# An antibody Fv against a Rhodospirillales DUF6898 protein

A lone tyrosine, the only aromatic residue of the site, sits on a strand of the target, a DUF6898 domain-containing protein from a Rhodospirillales bacterium. The site also takes in neighboring strands, loops and an arginine-rich stretch of helix.

Target sequence: MEYKNVKLRKVYFEFHQVGRARKCVAIDPITGREITMVCAPGYSVSALKKMAARKLAYVIWKDREKRRQT

Starting Fv: VH: EVQLVESGGGLVQPGGSLRLSCAASGFTIKRREMSWVRQAPGKGLEWVATIDYKPSDIYYLDSVKGRFTISRDSSKNTLYLQMNSLRAEDTAVYYCAPLGDQDQEYWGQGTLVTVSS VL: DIQMTQSPSSLSASVGDRVTITCKASQNIKDDLAWYQQKPGKAPKTLIYLASRLQTGVPSRFSGSGSGTDFTLTISSLQPEDFATYFCLQYKSDKLTFGQGTKVEIK

Here is the predicted structure of the unmutated complex.
């Protein structure tokens, strides 16, 4: 996926309990984009952060692709 | 449409104060790194200050540190620059912008600050 | 602090010329460099980010190269609308630094 070309310089993470679900928010302050991911059981915090950062990079890539096509 | 509108510039005497505003529309400044950049008449661009999302990391040009304060009001989607103890060398057009790896243009028109007796 | 040295400070060129502008950083900034264009009385406009990536909507005659400390902006065939002042910006450090600018004038 071409989203590998998205460079994330810093990512902020927030973890929240919402009902029975635990959620991870990843935020890129450079673009102002953020995503929310449900925290899968059995993963370390480090693994959850990496997963959330990949989702964030994909969303940023998709936004850029949308602008290029218009 | 993305737009940044700076305001609050004017004529002020040395030692005076001004508060600049930068109103954003078409995107949110909440959780975004935002900067002020200035340009003295006939001169180049000079970075002034940056405010980050968390923990409100704030960075200043050394010559304005202690005199200028960058802030934001997320509910008004507005960035501010409080400028105190103004000096003649602070005379410039002031722009607000997110800098770095941006995927579209965000610069406003600027607001002129003139510091003169 | 990271200093950015731009050269030349000004140049004269004709439409169709190839124009090359350089920026040198006092420290390694990897590829954390952007190029801006500014016309009189206007705000700057982003041309290039990450040293070599063209901003959306910027003509392909503009290109950027370099990494580390030495960077180049190239205009392959100068057009009438390209007469402007060009600035580089390093954003590697917390304190950002612009180059002094290069004025491109009509010959």
């Amino acid at each position: 996926m071409e989203y590998k070309n998205v460079k994330l310089r810093k990512v902020y993470f927030e973890f929240h309990q919402v009902g029975r679900a635990r959620k991870c928010v990843a935020i890129d302050p450079i673009t102002g984009r953020e995503i929310t991911m449900v925290c899968a059981p059995g993963y370390s915090v480090s693994a959850l952060k990496k997963m959330a950062a990949r989702k964030l990079a994909y969303v940023i890539w998709k936004d850029r692709e949308k602008r290029r096509q218009t | 449409e993305v737009q940044l509108v700076e305001s609050g510039g004017g004529l002020v005497q040395p030692g005076g104060s001004l508060r600049l505003s930068c109103a954003a529309s078409g995107f949110t400044i909440k959780r975004r790194e935002m900067s002020w950049v200035r340009q003295a008449p006939g001169k180049g661009l000079e970075w002034v200050a940056t405010i980050d999302y968390k923990p409100s990391d704030i960075y200043y040009l050394d010559s304005v540190k202690g005199r200028f304060t960058i802030s934001r009001d997320s509910s008004k989607n507005t960035l501010y620059l409080q400028m105190n103890s103004l000096r003649a060398e602070d005379t410039a057009v002031y722009y607000c912008a997110p800098l770095g790896d941006q995927d579209q243009e965000y610069w406003g028109q600027g607001t002129l600050v003139t510091v003169s007796s | 602090d990271i200093q950015m040295t731009q050269s030349p400070s000004s140049l004269s060129a004709s439409v169709g010329d190839r124009v090359t502008i350089t920026c040198k950083a006092s420290q390694n900034i990897k590829d954390d460099l952007a190029w801006y264009q500014q016309k009189p009385g206007k705000a700057p406009k982003t041309l290039i980010y990450l040293a070599s990536r063209l901003q959306t909507g910027v003509p392909s005659r503009f290109s950027g190269s370099g990494s580390g400390t030495d960077f180049t902006l190239t205009i392959s065939s100068l057009q009438p609308e390209d007469f402007a002042t060009y600035f580089c910006l390093q954003y590697k450090s917390d304190k950002l630094t612009f180059g002094q600018g290069t004025k491109v004038e009509i010959k």

All structures and outcomes here were computed, and none came from an assay. Numbering runs sequentially along each chain, not by an antibody scheme. Binder residues carry the prefix VH or VL, and unprefixed residues belong to the target. Each variant was built on and compared with the template, the best design up to that point.

## CDR-L1 and CDR-H3

The predicted effect of VL D32F on binding was favorable. The starting Fv could not be placed reliably on the target, whereas this variant docked with the new CDR-L1 ring against K7, L8 and R9. Although that loop is basic, lysine and arginine have long aliphatic stems, which probably offered a good surface for a flat ring. The variant became the template.

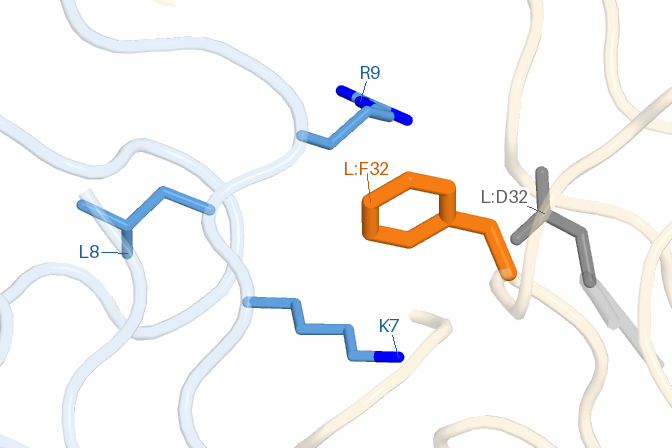
VL D32F beside target K7, L8 and R9, with the old side chain in gray, the new one in orange and target residues in blue. Each close-up shows one of several predicted models, with close polar atoms joined by dashes; the text goes by what most predictions agree on, which may be fewer bonds.

Pairing VH D101E with VL F32L sharply reduced modelled binding. In the template, VH D101 in CDR-H3 formed a salt bridge with R64 while VL F32 lay on the K7–R9 loop. The variant had no dependable binding mode, and this comparison alone could not divide the blame. Neither substitution was kept.

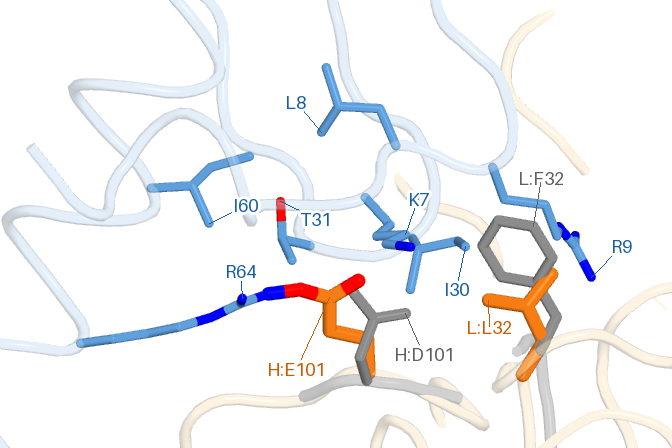
VH D101E and VL F32L, with target K7, L8, R9, I30, T31, I60 and R64.

VL F32M, compared with the template, was predicted to lower affinity. The ring's contacts with K7, L8 and R9 gave way to an uncertain placement of the Fv. Methionine is hydrophobic but flexible, and presumably could not stand in for a rigid, flat face.

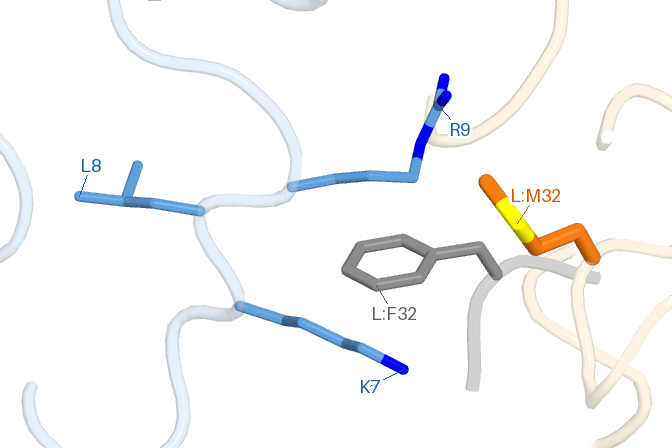
VL F32M near target K7, L8 and R9.

The computed effect of VL F32L alone was strongly detrimental. Docking again became unreliable, so this substitution could have accounted for the earlier paired loss, leaving VH D101E unjudged. With aspartate, methionine and leucine all inferior, the loop seemed to call for an aromatic ring rather than hydrophobicity alone. VL F32 stayed.

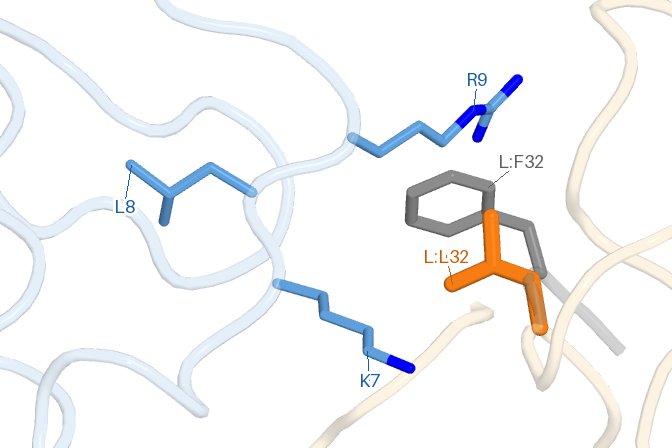
VL F32L near target K7, L8 and R9.

## CDR-H2 and CDR-H3

The VH Y53L variant improved predicted binding. The CDR-H2 tyrosine had rested against Y12 and I27 and hydrogen-bonded to E14. Leucine gave up that bond, kept both nonpolar contacts and added P29, suggesting that a compact branched side chain fitted this patch better. VH R31 also met I27 and VH K54 met Y12, although VH D101 now lay near the like charge of D28. This became the template.

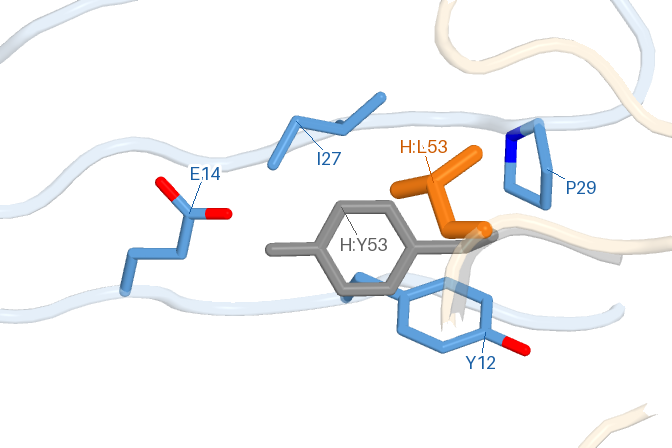
VH Y53L among target Y12, E14, I27 and P29.

VH D101G together with VH Q102E was predicted to enhance affinity. Glycine only grazed I30 and T31, giving up the aspartate's salt bridge to R64 but also its proximity to D28. At VH 102, the glutamine's hydrogen bond to the I30 backbone was replaced by glutamate lying against T31 and bridging to R64 and R67. VL R53 gained contact with R64, while VL D31 lost its bridge to K7 and VL F32 left L8.

The negative charge had in effect moved one position along CDR-H3, plausibly to a better place for the helix arginines. Neither substitution could be credited separately, and both were carried forward.

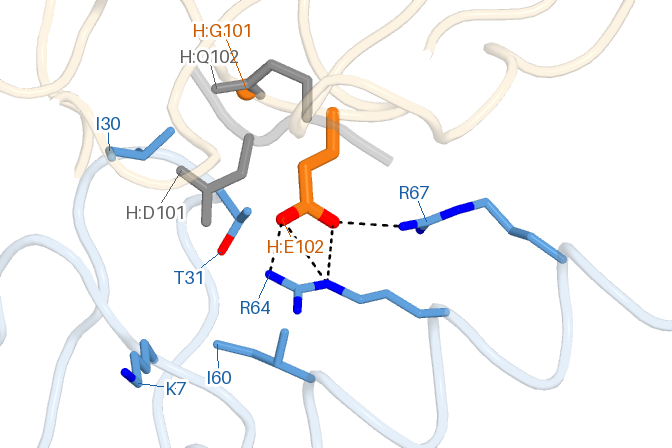
VH D101G and VH Q102E, with target K7, I30, T31, I60, R64 and R67.

The modelled effect of VH D57W was detrimental. The CDR-H2 aspartate had hydrogen-bonded to Y12, whereas tryptophan simply leaned on Y12 and K10. VH D52 lost its own hydrogen bond and packing with Y12, and VL D94 lost its salt bridge to K10. The bulky indole apparently disrupted a polar network worth more than the surface it added, and VH D57 was retained.

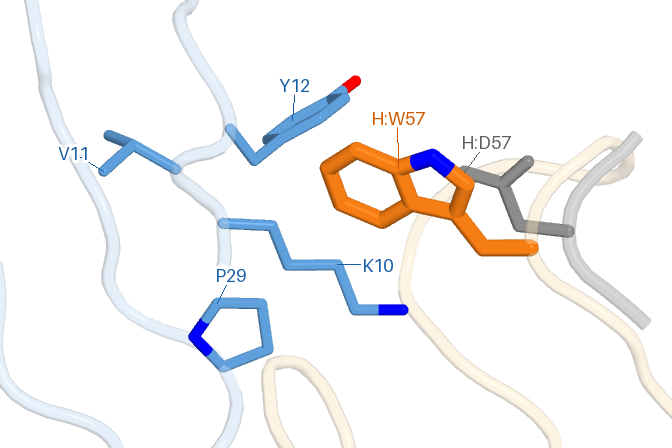
VH D57W beside target K10, V11, Y12 and P29.

VH L99F did essentially nothing to predicted binding. Like leucine, phenylalanine at this CDR-H3 position only brushed I30. Changes elsewhere may have cancelled out: VH D57 and VL D94 gained salt bridges to K10 and R9, respectively, and VL F32 touched K7, while VH D103 and VL Y49 lost interactions with R67. The template was unchanged.

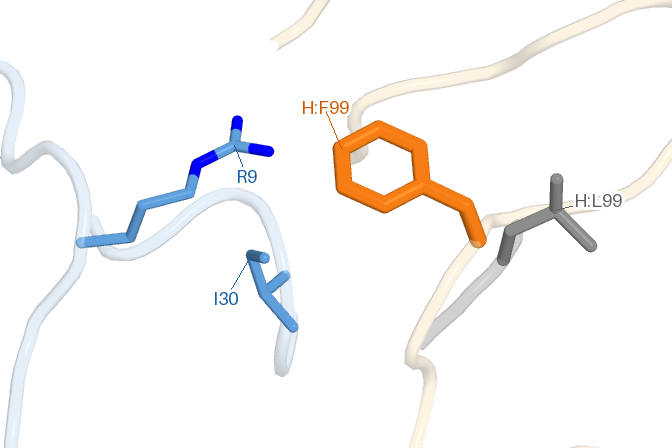
VH L99F near target R9 and I30.

VH L99G was predicted to weaken affinity. Contact with I30 stayed marginal, so it offered little explanation. New salt bridges joined VH D57 to K10 and VL D31 to K7, but VL Y49 lost its hydrogen bond to R67, VL R53 its contact with R64, and the VL S93 backbone its bond to R9. Hydrophobic bulk at VH 99 may support the surrounding loops, and leucine was kept.

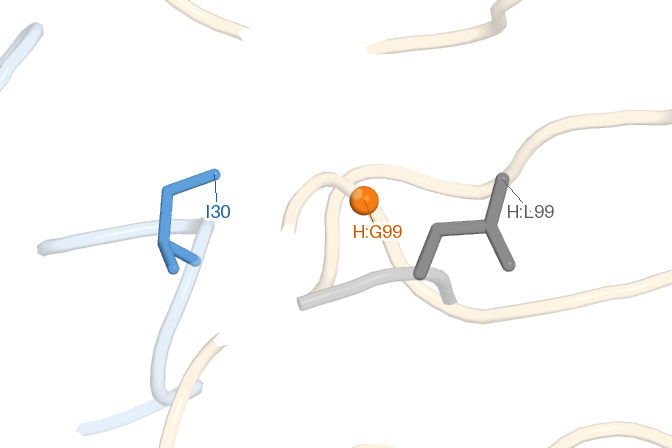
VH L99G near target I30.

## CDR-L2, CDR-H3 and CDR-H1

The computed effect of VL L50V was favorable. The CDR-L2 leucine had scarcely reached R64, yet the smaller valine settled against it. VL K30 gained contact with K7, and VL F32 with K7 and L8, while VH R32 and VH D52 lost packing with T31 and P29, respectively. The shorter side chain may have let VL sit closer to the target. The variant became the template.

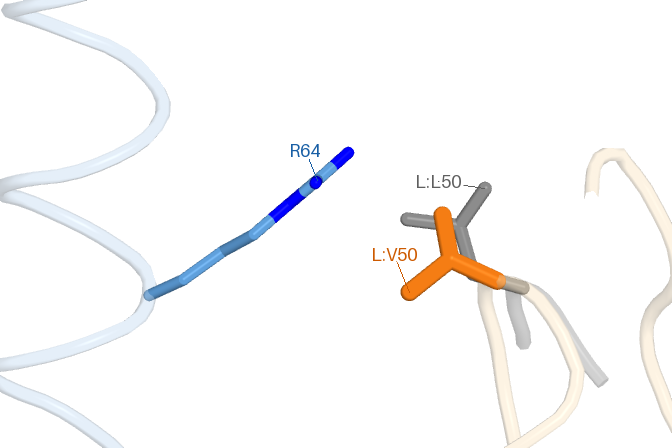
VL L50V beside target R64.

The VH L99E variant reduced predicted binding. Glutamate traded leucine's slight contact with I30 for a salt bridge to R9, and VH D57 bridged to K10, but VH D103 and VL Y49 no longer lay against R67. Burying a carboxylate may have cost more than its bridge returned. Together with the phenylalanine and glycine results, this pointed to a preference for nonpolar bulk, and VH L99 remained.

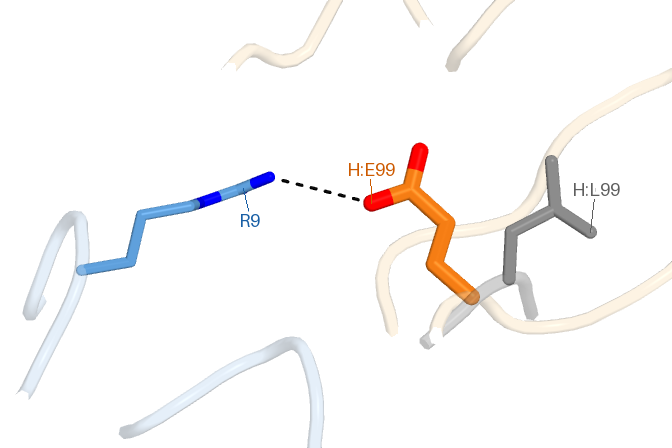
VH L99E beside target R9.

VH R31V was predicted to lower affinity greatly. The CDR-H1 arginine had formed salt bridges with E14 and E34 while lying against I27, whereas valine reached only G32. Added packing by VH R32, VH D52 and VH D57 did not compensate. This acidic corner of a mostly basic site seemed to need a long, positive side chain, and the arginine stayed.

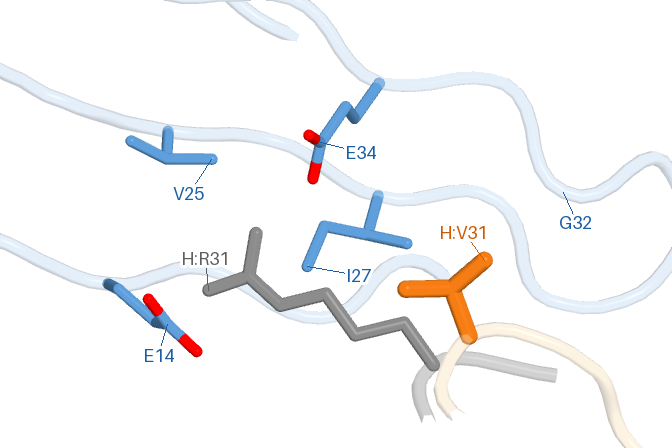
VH R31V among target E14, V25, I27, G32 and E34.

## The strand face and the helix

The modelled effect of VH L53Y with VL V50L was strongly detrimental. Tyrosine recovered its hydrogen bond to E14 but lost P29, and leucine again made only slight contact with R64. VH R32 lost a hydrogen bond to the P29 backbone, VL K30 left K7, and VL Y49 stopped lying against R67. Each substitution undid an earlier individual gain, so both probably contributed. Neither was kept.

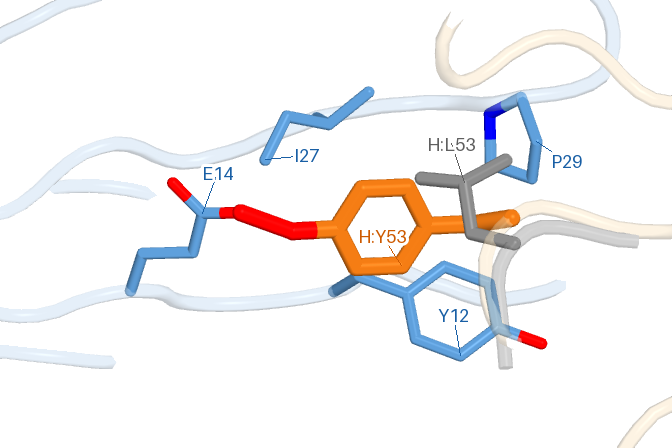
VH L53Y and VL V50L, with target Y12, E14, I27 and P29.

Combining VH D57E with VL V50L greatly reduced predicted binding. Glutamate touched Y12 without the aspartate's hydrogen bond, and leucine loosened the contact with R64. The VL K30–K7 and VL Y49–R67 packing disappeared, as did the salt bridge from VL R53 to E65. Reverting VL 50 was already expected to hurt, so glutamate's share was uncertain, though like tryptophan it failed to bond to Y12. The template stood.

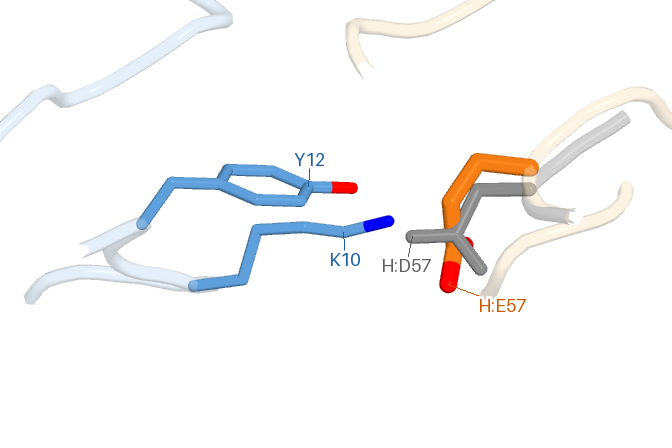
VH D57E, from the variant that also carried VL V50L, beside target K10 and Y12.

VH E102L was predicted to reduce affinity sharply. Leucine lay against I30 and T31 but could not replace the glutamate's salt bridges to R64 and R67. VH D103 also lost its bridge to R33, and VL Y49 its hold on R67. The carboxylate appeared to anchor CDR-H3 to the helix, and it was retained.

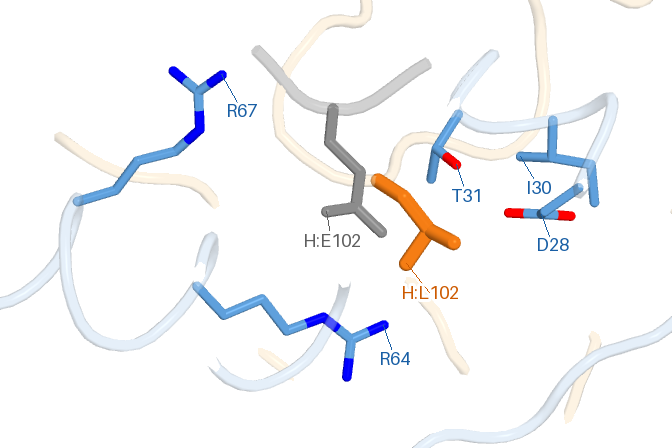
VH E102L among target D28, I30, T31, R64 and R67.

## The interface as a whole

The best design carried VH Y53L, VH D101G, VH Q102E, VL D32F and VL L50V. Its predicted binding was far better than that of the starting Fv, and its interface was modelled with confidence.

Final Fv: VH: EVQLVESGGGLVQPGGSLRLSCAASGFTIKRREMSWVRQAPGKGLEWVATIDLKPSDIYYLDSVKGRFTISRDSSKNTLYLQMNSLRAEDTAVYYCAPLGGEDQEYWGQGTLVTVSS VL: DIQMTQSPSSLSASVGDRVTITCKASQNIKDFLAWYQQKPGKAPKTLIYVASRLQTGVPSRFSGSGSGTDFTLTISSLQPEDFATYFCLQYKSDKLTFGQGTKVEIK

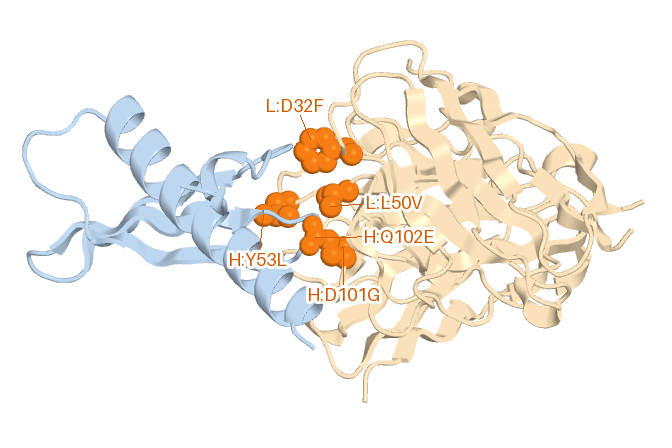
The final complex, with the target in pale blue, the binder in pale orange and side chains that differ from the start as orange spheres.

The predictions favor charges matched to each part of this target: glutamate at VH 102 for R64 and R67, alongside glycine at VH 101, and arginine at VH 31 for E14 and E34. They favor a short acid at VH 57 to hydrogen-bond with Y12. VH E33, VH D52, VH D103, VL D31 and VL D94 also paired with basic target residues in the model, but were never varied.

Among the nonpolar contacts, shape mattered. The predictions favor an aromatic ring at VL 32 against K7–R9, leucine at VH 53 against Y12, I27 and P29, valine at VL 50 against R64, and leucine or phenylalanine at VH 99. They argue against aliphatic replacements for VL F32, VH R31 or VH E102, a bulky ring at VH 57, and glycine or an acid at VH 99, even where that acid gains a salt bridge.